Interviewer: The starting design is an antibody Fv against an HTH HARE-type domain-containing protein from Halobacteria.

The target sequence is: MIATRPPGFEQLLDVLEEAEEPLTAREILERLQARDVDAFETPYRVATVLGQIEERGGPVDVVEGSPYRYRSVE

The starting Fv is: VH: EVTLKESGPALVKPTQTLTLTCTFSGFSLSSALRRVGWIRQPPGKALEWLANIYSKDNKSYNPSLKNRLTISKDTSKNQVVLTMTNMDPVDTATYYCARGYEFRLDVWGQGTMVTVSS VL: DIQMTQSPSSLSASVGDRVTITCLASEDIDDFLAWYQQKPGKAPKLLIYAADELQSGVPSRFSGSGSGTDYTLTISSLQPEDFATYYCQQEQNHLLTFGGGTKVEIK

Here is the predicted structure of the unmutated complex.
């Protein structure tokens, strides 16, 4: 099975890299929508992709809280 | 393969504290999207969520029961422990532990029946 | 707290029927909704997550739909092995709530 990056993957990382603070999945979705990125319909989809990136050792950190927040890891 | 198994007493007297252990294998609590939760089901009744514990020791509890519940983990033993104080006959139920992954409970233990009776 | 109202509480249907079960959330849950099947004496089994995503190994006759507060589980052609109780479950802000369950009986 050849794994492919989900649509909007790079824009998602850009949003996190540009943020000055950790963001919720809803805040990230709002910023993507402001850039006319329509790859994600819901905060659930954003959170799922970010969790998969973090699980695979990618450049995303999950900050515990209620709700969870996400940030770029350099 | 991911597995979870509940262990603890089958019979508890009213007012006593119940302690249940969930022993799991095939995964670790390495990601914020992974958790272990406890769910109970009284005979013939609906499922009721009790508590979750996450990789960074964040915890959540059913608000109606939170004063009676404590969840903890021992990651070196792949165990999660639930305590529930002041047991009453209405707490008689099958108790399940389950793995939460990406906002869903995708693997469940077989459950353990706990009867609260004199 | 978010409440889940599941309907009907029980139904009887014949093999081959289309079966629809609904869950109503007390507030918008943004598709953070899962469906479970439970057979007597067994642990629940995950069927659907994210409102409409089919869990691996689940037959394609099962589908989920809905958004916001209204969600639906559909069995397109009921089979004898689908006799079970079905539960919806939401998860928002680390809090989980199950619906009251729907018992499906095969005529």

How does it sit on the target?

Designer: It has no reliable placement, so I cannot assign it contacts. All structures and outcomes here come from computation, not experiment. H: and L: mark the binder's heavy and light chains, and target residues have no prefix. Numbering runs sequentially along each chain. Each candidate is compared with the parent, the best design so far.

Interviewer: What happens with H:Tyr101 to Phe and L:Phe32 to Tyr?

Designer: The candidate scores below the parent. One ring loses a hydroxyl and the other gains one, but neither design has a settled placement to explain the drop.

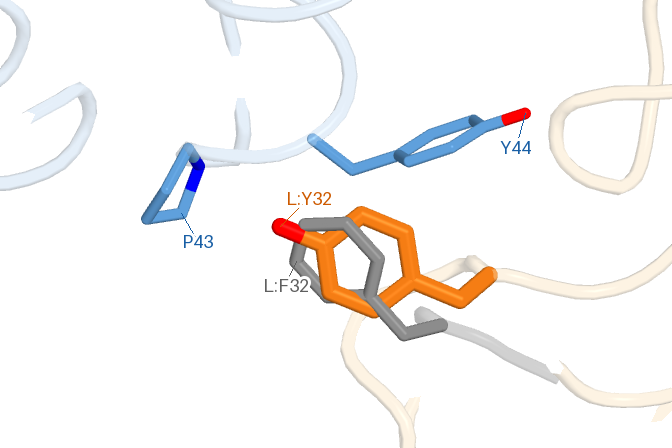
L:Phe32 to Tyr is shown near target Pro43 and Tyr44, with the old side chain gray, the new one orange and target residues blue. Dashes in these pictures mark polar contacts in a single prediction; the description keeps to bonds found in a majority of the models.

Interviewer: And H:Glu102 to Asn with H:Phe103 to Gln?

Designer: That pair is predicted to be harmful. CDR-H3 gives up a charge and an aromatic ring together, and their effects cannot be separated.

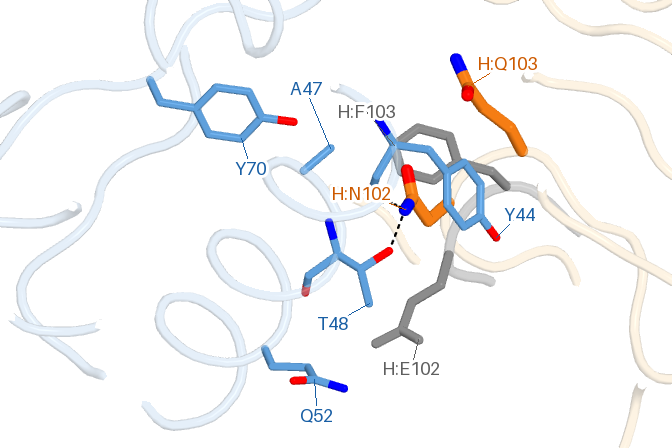
H:Glu102 to Asn and H:Phe103 to Gln appear with target Tyr44, Ala47, Thr48, Gln52 and Tyr70.

Interviewer: What about L:Glu53 to Tyr?

Designer: It scores below the parent. A bulky ring replaces an acid in CDR-L2, with no dependable contacts to say why that hurts.

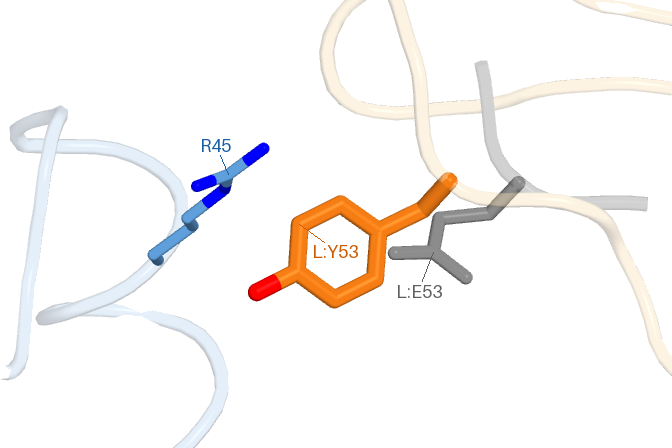
L:Glu53 to Tyr is drawn beside target Arg45.

Interviewer: And L:Glu53 to Asp?

Designer: This is predicted to be harmless, though the parent stays. Aspartate is shorter but still acidic, so the position may prefer negative charge or simply dislike bulk.

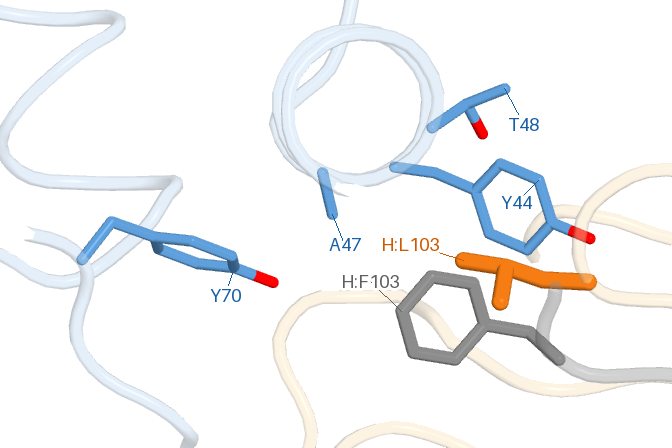
L:Glu53 to Asp is drawn beside target Arg45.

Interviewer: How does H:Ser55 to Gly fare with L:Phe32 to His?

Designer: The candidate scores below the parent. Glycine can loosen CDR-H2, and histidine makes the CDR-L1 ring more polar, but the placement is too uncertain to blame either.

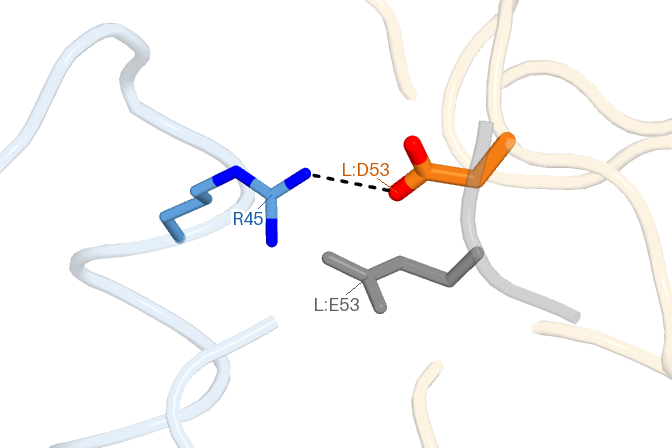
L:Phe32 to His appears near target Tyr44, with the old binder laid onto the new pose.

Interviewer: What about H:Lys56 to Glu with L:Phe32 to Asn?

Designer: Together they are predicted to be harmful. One reverses a CDR-H2 charge and the other removes a ring; either could be responsible.

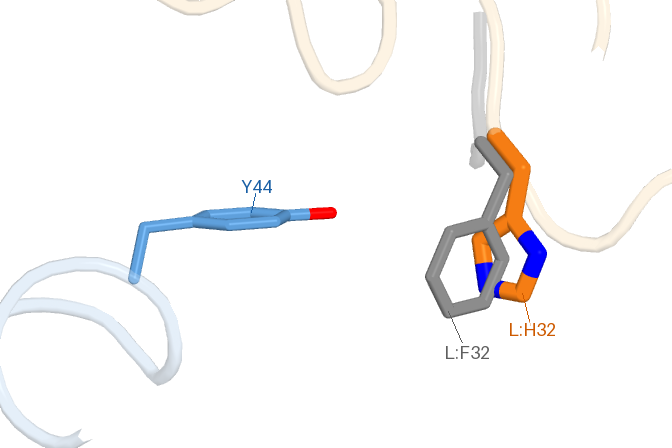
H:Lys56 to Glu is shown with the old binder laid onto the new pose and no target residue close enough to draw.

Interviewer: And H:Lys56 to Arg with H:Arg104 to Tyr?

Designer: This scores below the parent too. H:56 stays positive while CDR-H3 trades a charge for a ring. No trustworthy contacts account for the result.

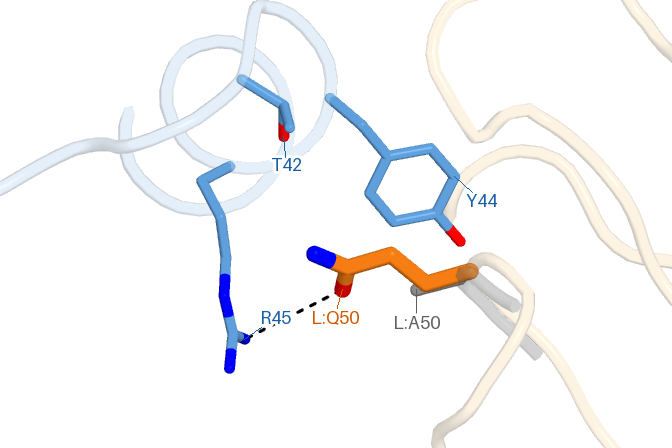
H:Lys56 to Arg appears with target Glu54, Asp61, Val62 and Glu64.

Interviewer: What does L:Ala50 to Gln do?

Designer: It is predicted to be harmful. A longer, polar side chain may crowd this part of CDR-L2, though that is a guess without a settled placement.

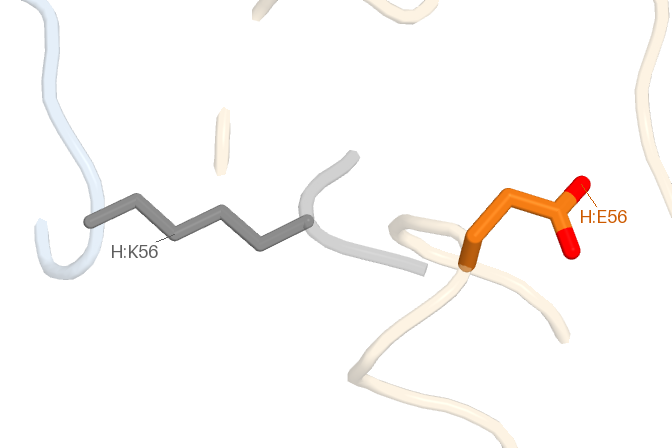
L:Ala50 to Gln is shown near target Thr42, Tyr44 and Arg45.



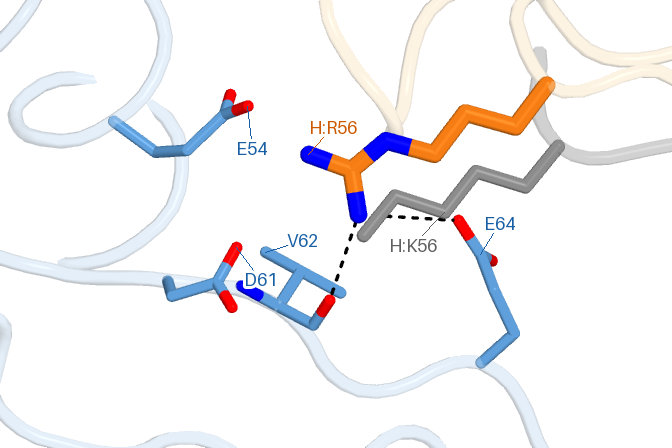
H:Lys56 to Arg is drawn with target Glu54, Asp61, Val62 and Glu64.

Interviewer: How about H:Leu33 to Met with L:His94 to Ala?

Designer: The candidate scores above the parent and replaces it. The Fv now has a defined placement. In CDR-H1, H:Met33 rests against target Gly51 on a helix and Val62 on a strand. In CDR-L3, L:Ala94 lies against target loop residue Gly65, and their backbones form a hydrogen bond. Flexible methionine may fit that surface well, and small alanine may let the loops approach, but neither mutation is isolated.

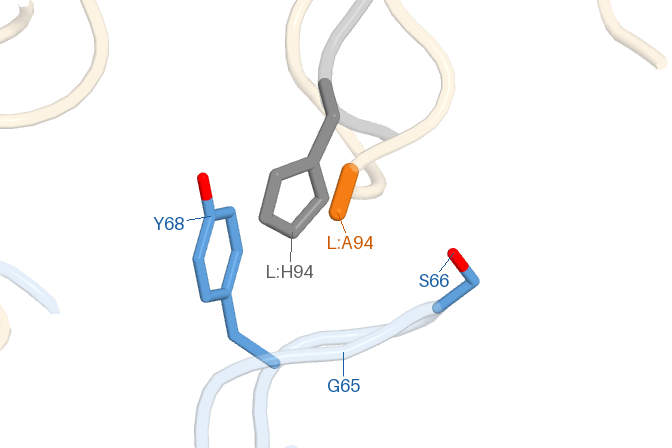
L:His94 to Ala appears with target Gly65, Ser66 and Tyr68.

Interviewer: On that parent, what does L:Tyr49 to Phe do?

Designer: It scores about level and is not kept. Either ring at this framework position only grazes target Tyr44, so the hydroxyl seems to matter little.

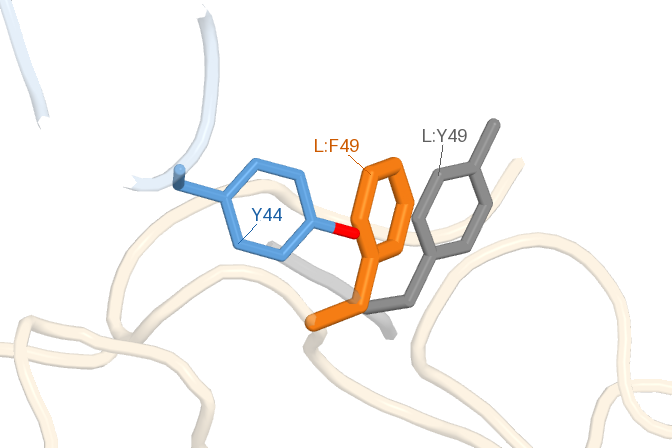
L:Tyr49 to Phe is drawn beside target Tyr44.

Interviewer: And L:Phe32 to Asn by itself?

Designer: That is predicted to be harmful. The phenylalanine sits against Pro43, Tyr44 and Ala47 on the target helix, and with asparagine the whole placement becomes uncertain again. A small amide probably cannot cover this largely nonpolar patch.

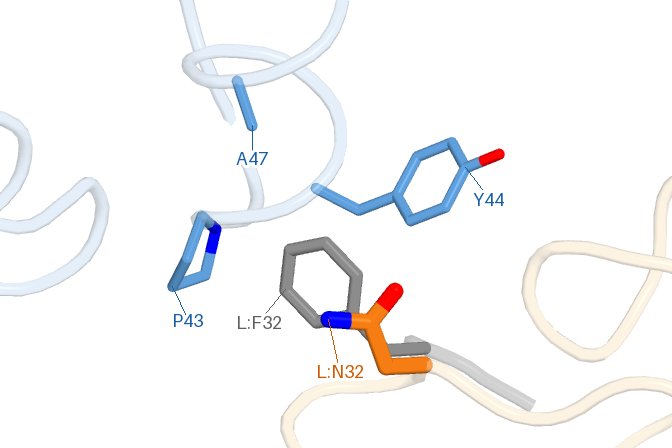
L:Phe32 to Asn appears with target Pro43, Tyr44 and Ala47, the variant laid onto the earlier design's pose.

Interviewer: What about H:Ser60 to Phe with H:Tyr101 to Phe?

Designer: The pair is predicted to be helpful, and both carry forward. The CDR-H2 serine makes no consistent contact, whereas phenylalanine reaches target Glu64 and Gly65. L:Leu95 also gains contact with Ser66 in that same target loop. H:101 only brushes target Glu55 before and after, so the added surface at H:60 is the likelier cause, though no candidate tests it alone.

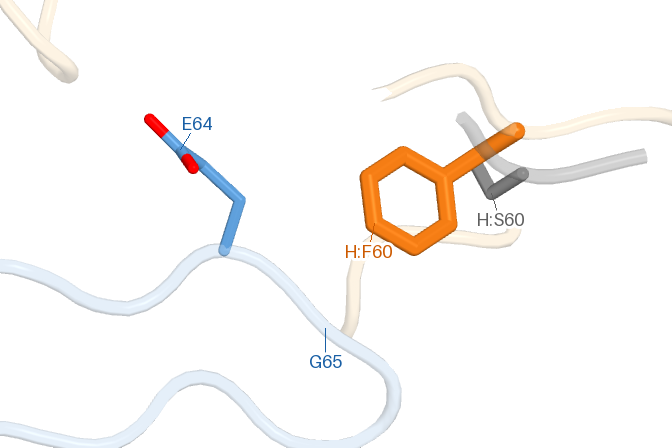
H:Ser60 to Phe is shown with target Glu64 and Gly65.

Interviewer: How does L:Asn93 to Gly fare?

Designer: It scores far above the parent and takes its place. Asparagine presses against target Ser66, while glycine merely skims the loop from Gly65 to Tyr68. The gains lie elsewhere: neighboring L:Gln92 now meets target Pro67 and makes a backbone-to-backbone hydrogen bond with Tyr68. H:Lys56 gains a salt bridge to target Glu64, although H:Ala32 loses contact with that residue. Having no side chain, glycine probably gives CDR-L3 the room and flexibility to settle along the target loop.

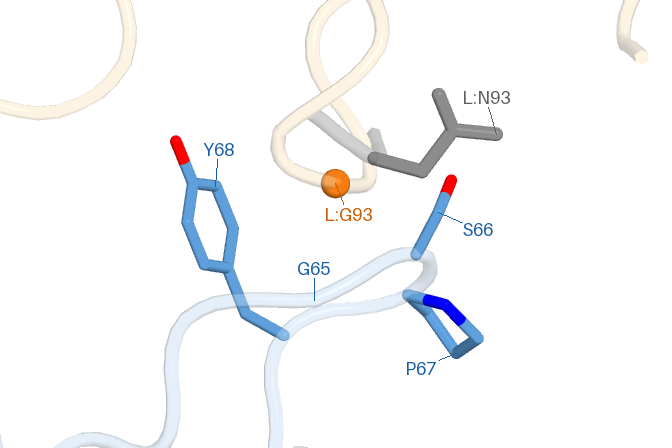
L:Asn93 to Gly appears with target Gly65, Ser66, Pro67 and Tyr68.

Interviewer: And H:Phe103 to Leu with L:Gly93 to Asn?

Designer: This candidate scores far below the parent. In CDR-H3, H:Phe103 spans target Tyr44, Ala47 and Tyr68, linking helix and loop; leucine keeps the tyrosines but misses Ala47. The restored asparagine contacts target Ser66 and Pro67, while L:Leu95 loses Ser66. A new contact between H:Glu102 and target Thr48 does not compensate. Undoing the glycine probably explains much of the drop, leaving leucine's share unclear.

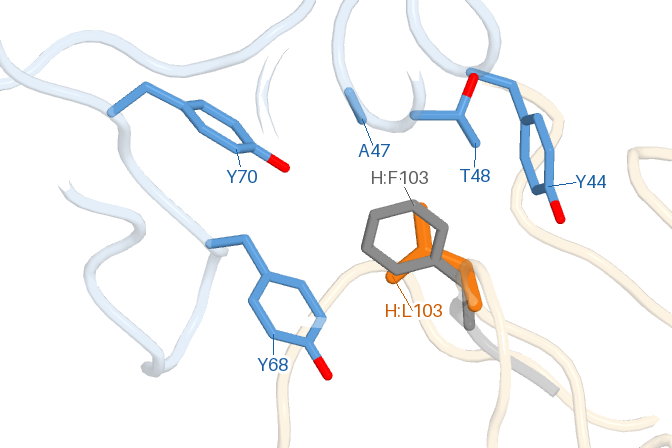
H:Phe103 to Leu is shown among target Tyr44, Ala47, Thr48, Tyr68 and Tyr70.

Interviewer: What happens with H:Lys56 to Met and L:Tyr49 to Ile?

Designer: They are predicted to be harmless, and the parent stays. Lysine forms salt bridges with target Glu54, Asp61 and Glu64, plus a hydrogen bond to the Val62 backbone; methionine holds no lasting contact. L:49 still only grazes target Tyr44, and L:Asp28 gains a backbone hydrogen bond to target Arg26. The contacts do not readily explain the tie. Perhaps exposed salt bridges contribute little because water competes for those charges.

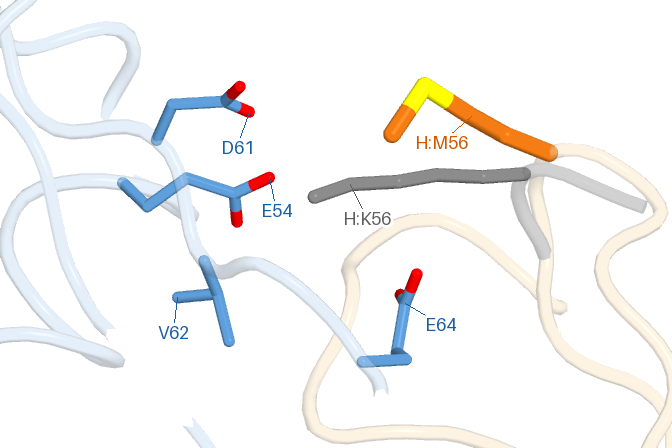
H:Lys56 to Met appears with target Glu54, Asp61, Val62 and Glu64.

Interviewer: And H:Lys56 to Asn with L:Gly93 to Asn?

Designer: That scores below the parent. H:Asn56 offers a hydrogen bond to target Glu64 in place of the salt bridges, and L:Gln92 loses its hold on target Pro67 and Tyr68. Since the methionine candidate tolerates losing lysine, I suspect mainly the loss of glycine.

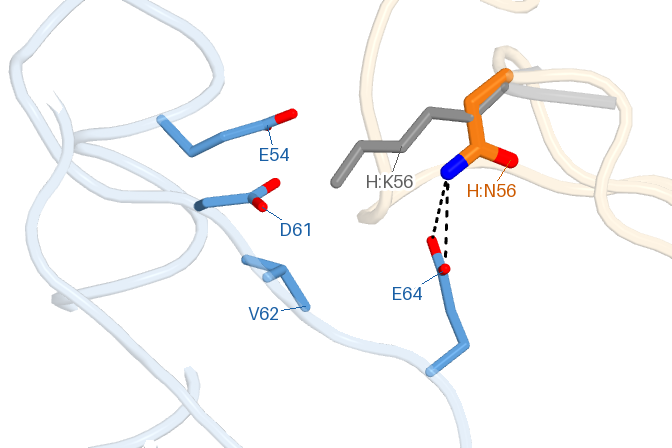
H:Lys56 to Asn is drawn with target Glu54, Asp61, Val62 and Glu64.

Interviewer: What about L:Phe32 to Leu?

Designer: It is predicted to be very harmful. Phenylalanine covers target Tyr44 and Ala47, but leucine reaches only Tyr44, and H:Lys56 loses its salt bridge to target Glu64. Being hydrophobic is apparently not enough here; the ring's reach and flat shape seem to matter.

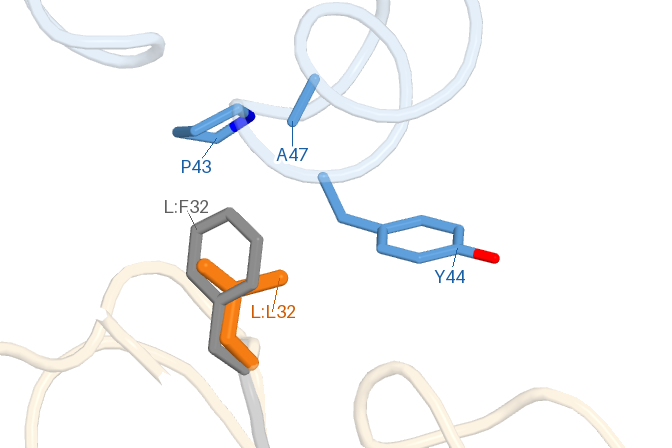
L:Phe32 to Leu appears with target Pro43, Tyr44 and Ala47.

Interviewer: Which design comes out best overall?

Designer: The one carrying H:Leu33 to Met, H:Ser60 to Phe, H:Tyr101 to Phe, L:Asn93 to Gly and L:His94 to Ala. It scores far above the start and has a confidently predicted interface.

Its sequence is: VH: EVTLKESGPALVKPTQTLTLTCTFSGFSLSSAMRRVGWIRQPPGKALEWLANIYSKDNKFYNPSLKNRLTISKDTSKNQVVLTMTNMDPVDTATYYCARGFEFRLDVWGQGTMVTVSS VL: DIQMTQSPSSLSASVGDRVTITCLASEDIDDFLAWYQQKPGKAPKLLIYAADELQSGVPSRFSGSGSGTDYTLTISSLQPEDFATYYCQQEQGALLTFGGGTKVEIK

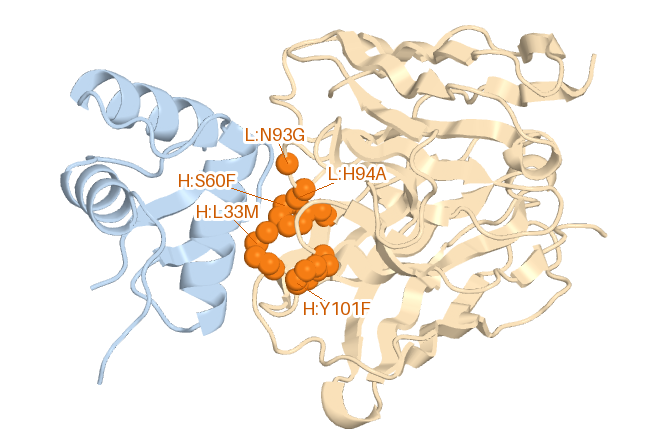
The whole complex is shown with the target pale blue, the binder pale orange and side chains that differ from the start as orange spheres.

Interviewer: So what does this target want from a binder?

Designer: The predictions favor aromatic cover over the target helix at Tyr44 and Ala47, most clearly from L:Phe32 and probably from H:Phe103. Along the target loop from Gly65 to Tyr68, they favor small residues that permit backbone hydrogen bonds: glycine at L:93 above all, with alanine at L:94. That alanine and the nonpolar side chains of H:Met33 and H:Phe60 have support only from paired mutations.

Complementary charges surround these contacts in the model. L:Asp28 and L:Asp30 meet target Arg26, H:Arg34 meets target Glu55, and H:Lys56 faces an acidic patch, though it appears replaceable by methionine. L:49 also looks tolerant. The predictions argue against shrinking L:Phe32 or making it polar, restoring asparagine at L:93, and placing glutamine at L:50 or tyrosine at L:53.